# Minibinder variants against a Flavobacteriaceae hemerythrin domain protein

The binder covered a helical surface of the target, a hemerythrin HHE cation binding domain-containing protein from Flavobacteriaceae, where phenylalanines and leucines lay among acidic residues and lysines. All structures and effects on binding were computed, and are best read as plausible estimates rather than measurements.

Target sequence: MSTTHLKFIEWRDNNGLHKDTLRSLSDLKFMKDELQFLENLVAAHALEVISEASSEKSKEIKQELESHKEILEKLLKELELHSNNLQILMDDEDVPGELEVYKNEHYRLLIEEMNFHSAVKKTKKNIFDMLSEIFKKNKQKKLT

Starting binder, 87 residues: MIERLVRELERAARDGDAERAERVLRELFERSAGLDSETKRKVLNAVYAVIEGLGLELEEQVLLLAAFLLEDGEAFEEFIRRMEERS

Each step made one or two substitutions in the working design, meaning the best variant so far, and was judged against it.

Step 1. Glu59Ser replaced an acid on binder helix 4 with a small polar group. The starting design could not be placed reliably on the target, so the contacts of Glu59 were unknown. Carrying Glu59Ser, the binder was predicted to interact more weakly than the working design. Its placement remained uncertain, leaving the loss unexplained.

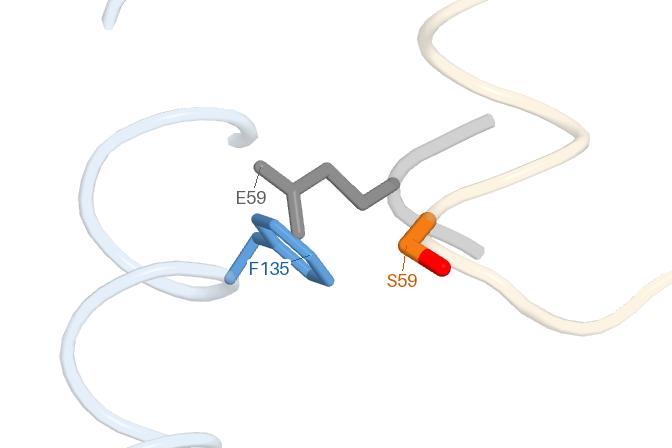
Glu59Ser, with the old side chain in gray, the new one in orange and target Phe135 in blue. These views use one predicted model apiece and draw its polar contacts as dashes; a bond that most other predictions lack is treated as absent in the text.

Step 2. Ala66Tyr/Leu69Gly added a ring and removed a side chain on helix 4, at positions with no known partners. The pair was classed as reducing predicted affinity. No dependable binding mode emerged. Glycine can destabilize a helix, but neither substitution was tested alone.

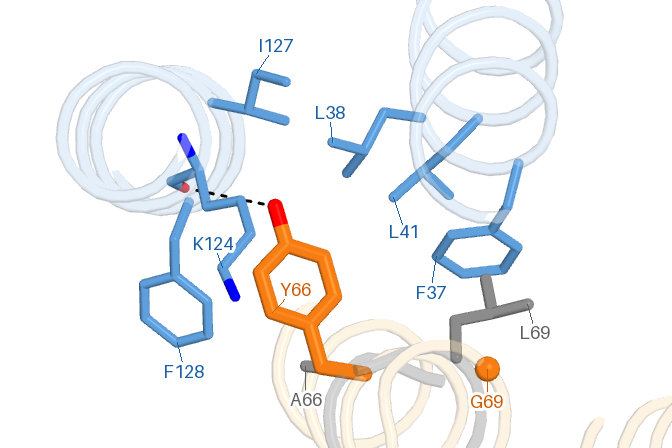
Ala66Tyr/Leu69Gly, with the old binder laid onto the new pose, beside target Phe37, Leu38, Lys124 and Phe128.

Step 3. Lys40Met/Leu70Trp removed a charge from helix 3 and enlarged a side chain on helix 4, both without established contacts. The prediction was a worse binder. The complex was again too uncertain to suggest a cause.

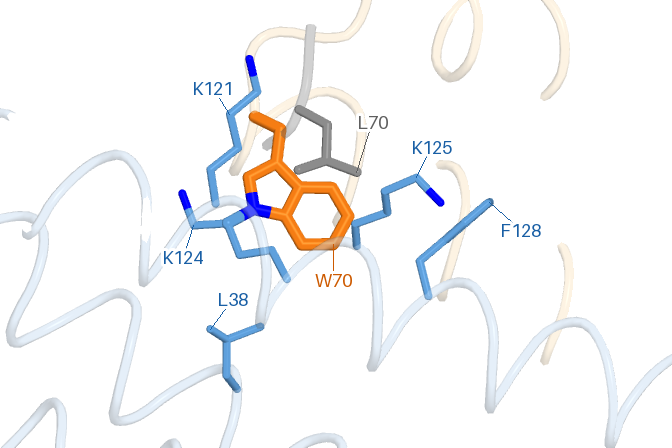
Leu70Trp with target Leu38, Lys121, Lys124, Lys125 and Phe128.

Step 4. Val62Ala trimmed a helix 4 residue whose partners were likewise unknown. Modelled binding was diminished. Lost hydrophobic surface may have mattered, though no reliable contacts were available to support this.

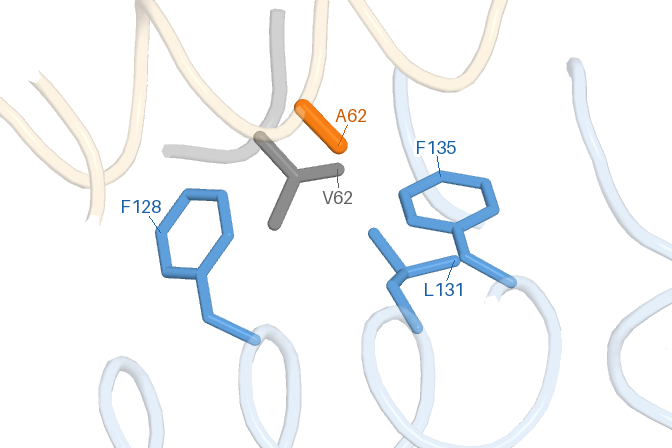
Val62Ala with target Phe128, Leu131 and Phe135.

Step 5. Lys40Tyr put an aromatic ring in place of the helix 3 lysine, still without defined contacts. With it, the computed interaction was weaker than that of the working design. The binder found no clear position, and the reason stayed open.

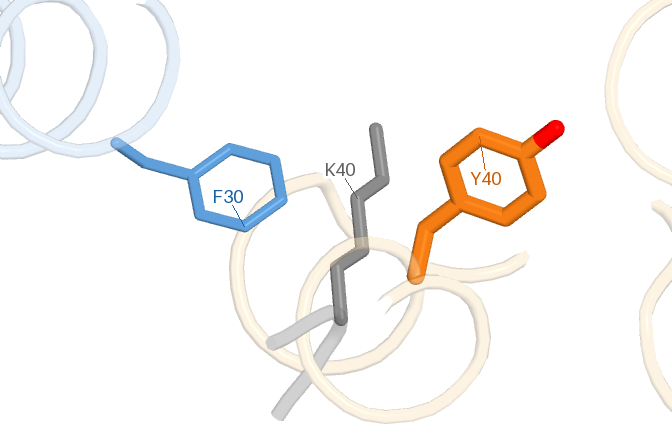
Lys40Tyr with target Phe30.

Step 6. Leu58Ser exchanged a helix 4 leucine of unknown contacts for a small hydroxyl side chain. It was classed as neutral for predicted affinity. Ser58 only grazed target His45 and Phe135, perhaps too lightly to matter. The starting sequence remained the working design.

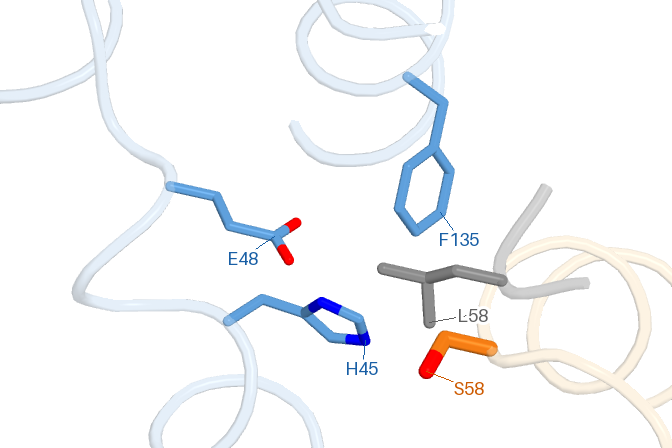
Leu58Ser with target His45, Glu48 and Phe135.

Step 7. Leu69Met swapped a branched helix 4 side chain, its partners unresolved, for a longer, unbranched one. The prediction was a far better binder, which became the working design. The complex was now well defined, with Met69 against target Glu34, Leu38, Lys124 and Phe128. Methionine's reach and flexibility probably let it settle among these residues in a way leucine could not.

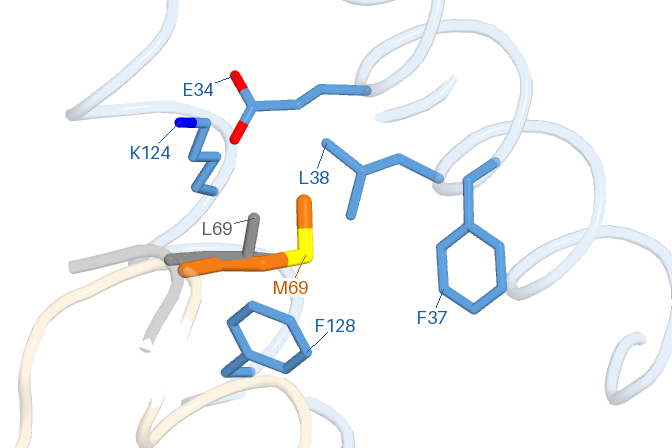
Leu69Met with target Glu34, Phe37, Leu38, Lys124 and Phe128.

Step 8. Thr39Asp/Leu65Met changed a helix 3 threonine with no lasting target contact and a helix 4 leucine resting on target Phe37 and Phe128. Predicted binding was essentially unaffected, and the pair was not kept. Asp39 stayed off the target, while Met65 met the same two rings, apparently serving much as leucine had. Binder Leu44 gained target Phe37, and binder Leu58 lost target Phe135.

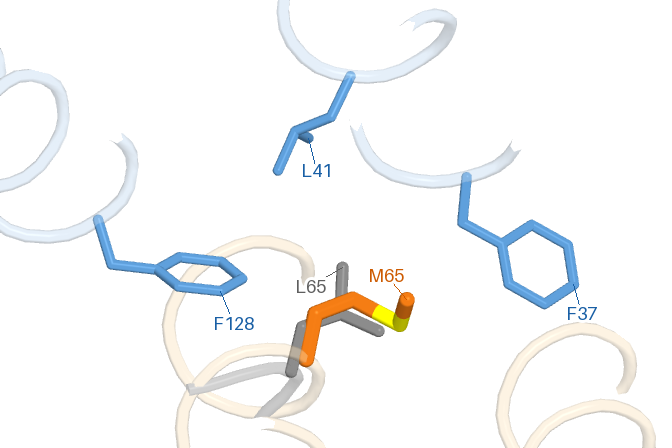
Leu65Met with target Phe37, Leu41 and Phe128.

Step 9. Ser37Leu replaced a helix 3 serine that hydrogen-bonded to target Asp27 and lay against Phe30. Carrying it, the binder was expected to interact far more weakly than the working design. It could no longer be positioned with confidence. Leucine's side chain cannot donate a hydrogen bond to the aspartate, and its bulk may also have crowded this end of the interface.

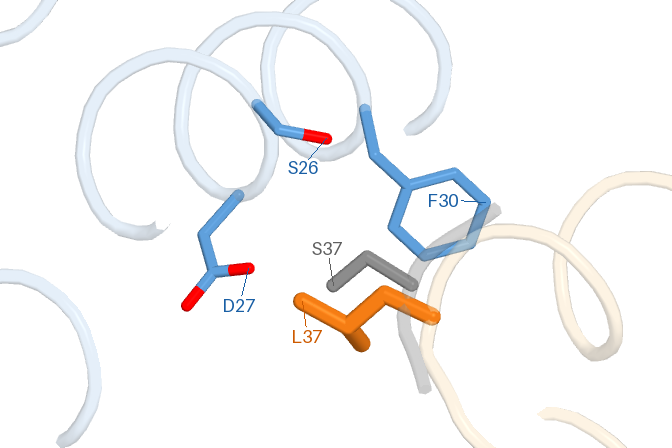
Ser37Leu with target Ser26, Asp27 and Phe30.

Step 10. Leu70Met altered a helix 4 residue lying against target Lys124, Lys125 and Phe128. It was classed as enhancing predicted affinity and was carried forward. Met70 kept the same partners, but binder Arg41 now reached target Lys29 and Asp33, and binder Leu44 reached target Glu34. Binder Ser37, Leu58 and Leu65 lost their packing with target Phe30, Phe135 and Phe37, respectively. A more flexible side chain may have allowed the binder to reseat itself.

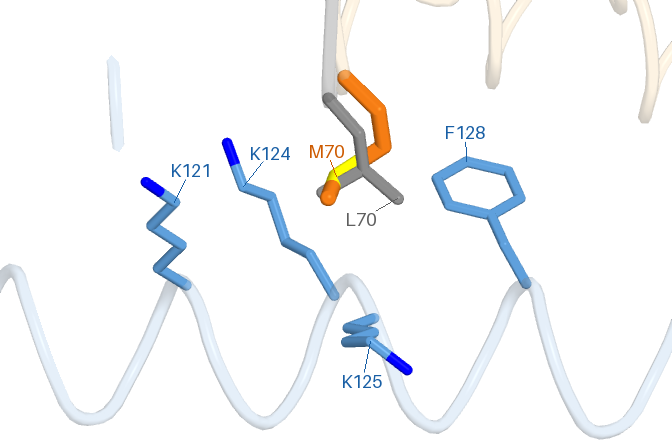
Leu70Met with target Lys121, Lys124, Lys125 and Phe128.

Step 11. Met69Ile replaced the methionine that touched target Glu34, Phe37, Leu38 and Phe128 and made a backbone hydrogen bond to Lys124. The result was a far worse predicted binder. Ile69 contacted target Phe37, Lys124 and Phe128 but missed Glu34, Leu38 and the hydrogen bond, while binder Arg41 lost its packing with target Lys29 and Asp33. Like leucine, isoleucine was probably too short and branched for this site, despite being hydrophobic.

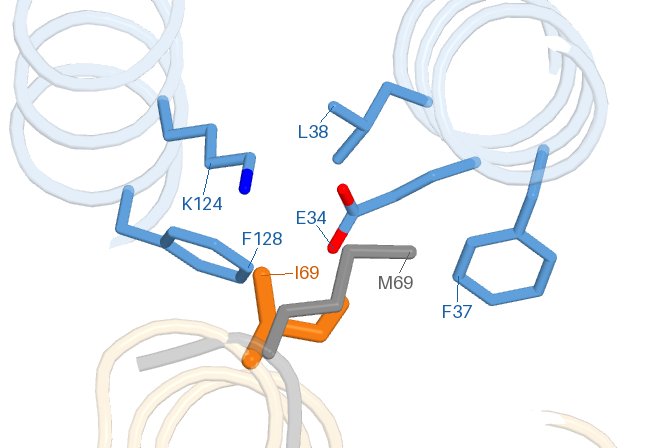
Met69Ile with target Glu34, Phe37, Leu38, Lys124 and Phe128.

Step 12. Asn45Leu/Val62Glu changed a helix 3 asparagine that brushed target Asp33 and Phe37, and a valine seated among target Leu41, Phe128, Leu131 and Phe135. Computed binding was diminished. Leu45 leaned on target Phe37, while Glu62 kept the valine's partners except Leu41. Placing a charge among hydrophobic residues was the likelier cost, although the two substitutions were not separated.

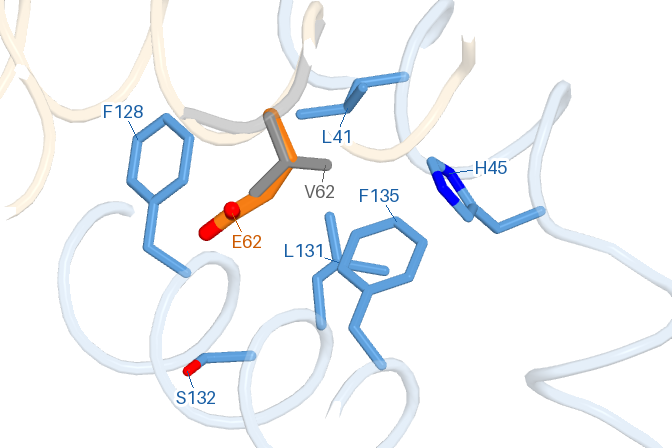
Val62Glu with target Leu41, Phe128, Leu131 and Phe135.

Step 13. Val62Met/Arg82Lys lengthened the side chain in that same hydrophobic cluster and exchanged a helix 5 arginine that had no persistent target contact. Carrying both, the binder formed a stronger predicted interaction and became the working design. Met62 retained the valine's partners and added target Ser132, whereas Lys82 stayed out of the interface. Binder Glu78 gained a salt bridge to target Lys139, and binder Met69 lost target Phe37. Fuller packing by Met62 was a plausible cause, but a contribution from Lys82 could not be excluded.

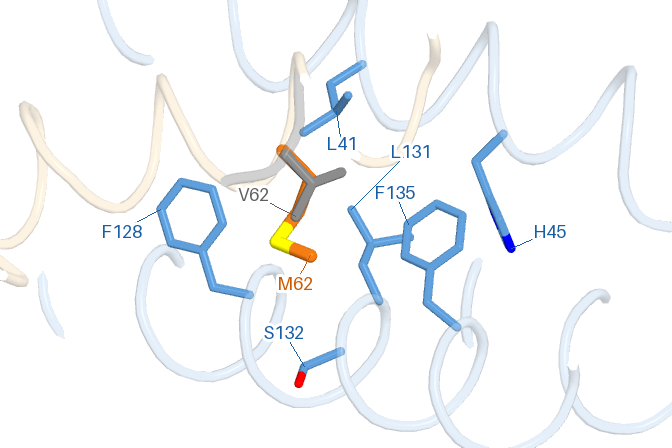
Val62Met with target Leu41, Phe128, Leu131, Ser132 and Phe135.

Step 14. Met69Gln put a polar side chain of similar length where methionine contacted target Glu34, Leu38, Lys124 and Phe128. It was classed as sharply reducing predicted affinity. Gln69 hydrogen-bonded to and lay against target Lys124 but lost the other partners. On helix 3, binder Ser37 and Lys40 also lost packing, and new contacts elsewhere did not compensate. Length alone seemed insufficient, probably because an amide suited the target's leucine and phenylalanine poorly.

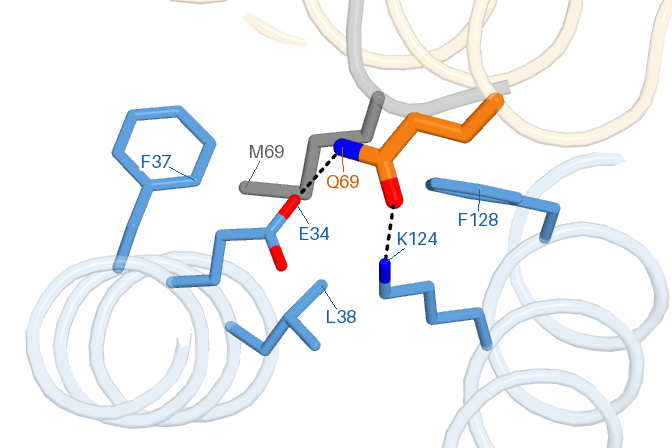
Met69Gln with target Glu34, Phe37, Leu38, Lys124 and Phe128.

Step 15. Met70Trp introduced a large, rigid ring where methionine lay along target Lys124, Lys125 and Phe128. The prediction was a much worse binder. Trp70 kept those partners and added target Lys121, but binder Met69 lost its backbone hydrogen bond to target Lys124. Binder Ser37 and Arg41 also lost packing with target Asp27 and Asp33, respectively. The ring may have gained its extra contact by levering the binder out of position.

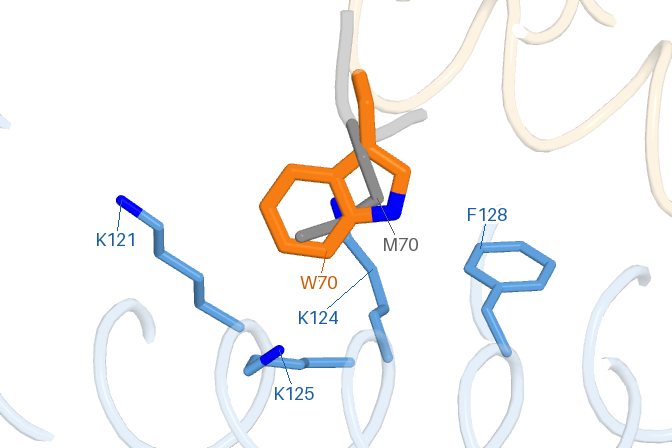
Met70Trp with target Lys121, Lys124, Lys125 and Phe128.

Step 16. Val43Ile slightly enlarged a helix 3 residue that made no regular contact with the target. Modelled binding was about unchanged, and valine was retained. Ile43 also stayed clear of the target, which probably explained the lack of effect.

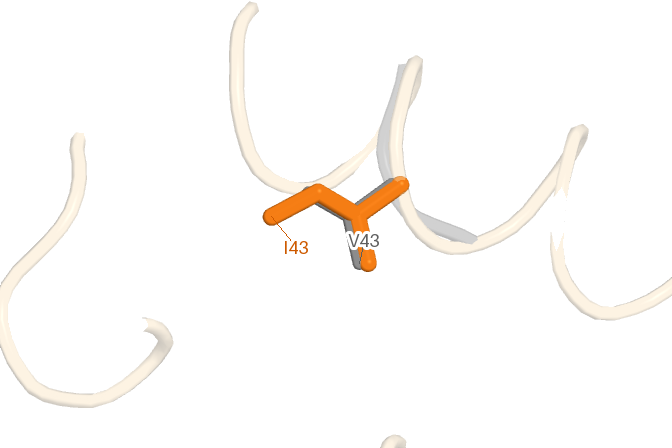
Val43Ile, with no target residue close enough to be drawn.

Step 17. Met70Arg placed a positive charge at the position touching target Lys124, Lys125 and Phe128. With it, the predicted interaction roughly matched that of the working design, so methionine stayed. Arg70 held on to target Lys125 and Phe128 but not Lys124. Its flexible carbon chain presumably stood in for methionine, with the charged tip free to reach solvent.

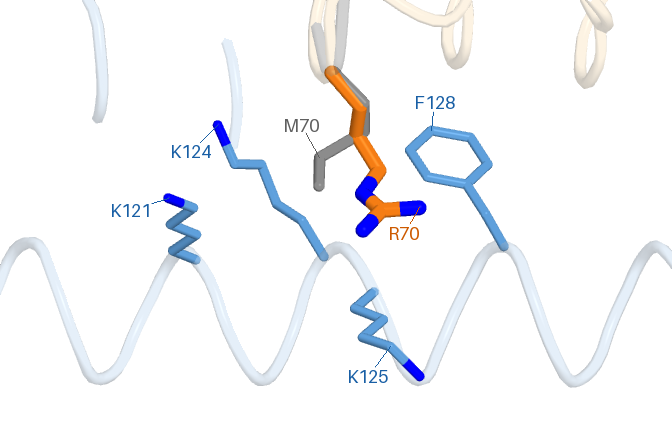
Met70Arg with target Lys121, Lys124, Lys125 and Phe128.

The best design overall came from step 13 and carried Val62Met/Leu69Met/Leu70Met/Arg82Lys. It was predicted to bind far better than the start, through a confidently modelled interface.

Final binder: MIERLVRELERAARDGDAERAERVLRELFERSAGLDSETKRKVLNAVYAVIEGLGLELEEQMLLLAAFMMEDGEAFEEFIRKMEERS

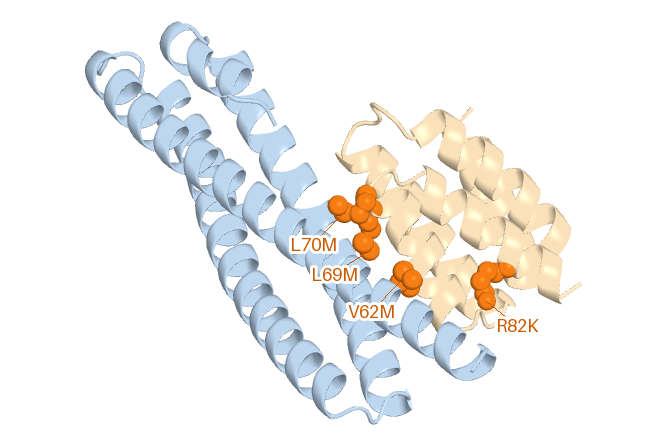
The whole final complex, with the target in pale blue, the binder in pale orange and side chains that differ from the start as orange spheres.

The predictions favored a binder that laid flexible, largely nonpolar side chains from helix 4 around target Phe128. Binder position 69 did best with methionine, which reached target Glu34 and Leu38; leucine, isoleucine and glutamine all fared far worse. Position 70 accepted methionine or arginine, suggesting that a long, pliable chain mattered more than charge. Position 62 appeared to prefer a sizeable hydrophobic residue against target Leu41, Leu131 and Phe135, though much of that evidence came from paired substitutions.

On helix 3, the predictions favored a small hydrogen-bonding residue, Ser37, opposite target Asp27. Binder Lys40, Leu44 and Tyr48 covered target Phe30 and Phe37, while binder Arg41 and, from helix 5, Glu78 formed salt bridges with target Asp33 and Lys139, although these contacts were not individually tested in a well-defined complex. The choices to avoid were branched or polar residues at binder position 69, a bulky ring at 70, a large hydrophobic group at 37, and probably a charge or a very small side chain at 62.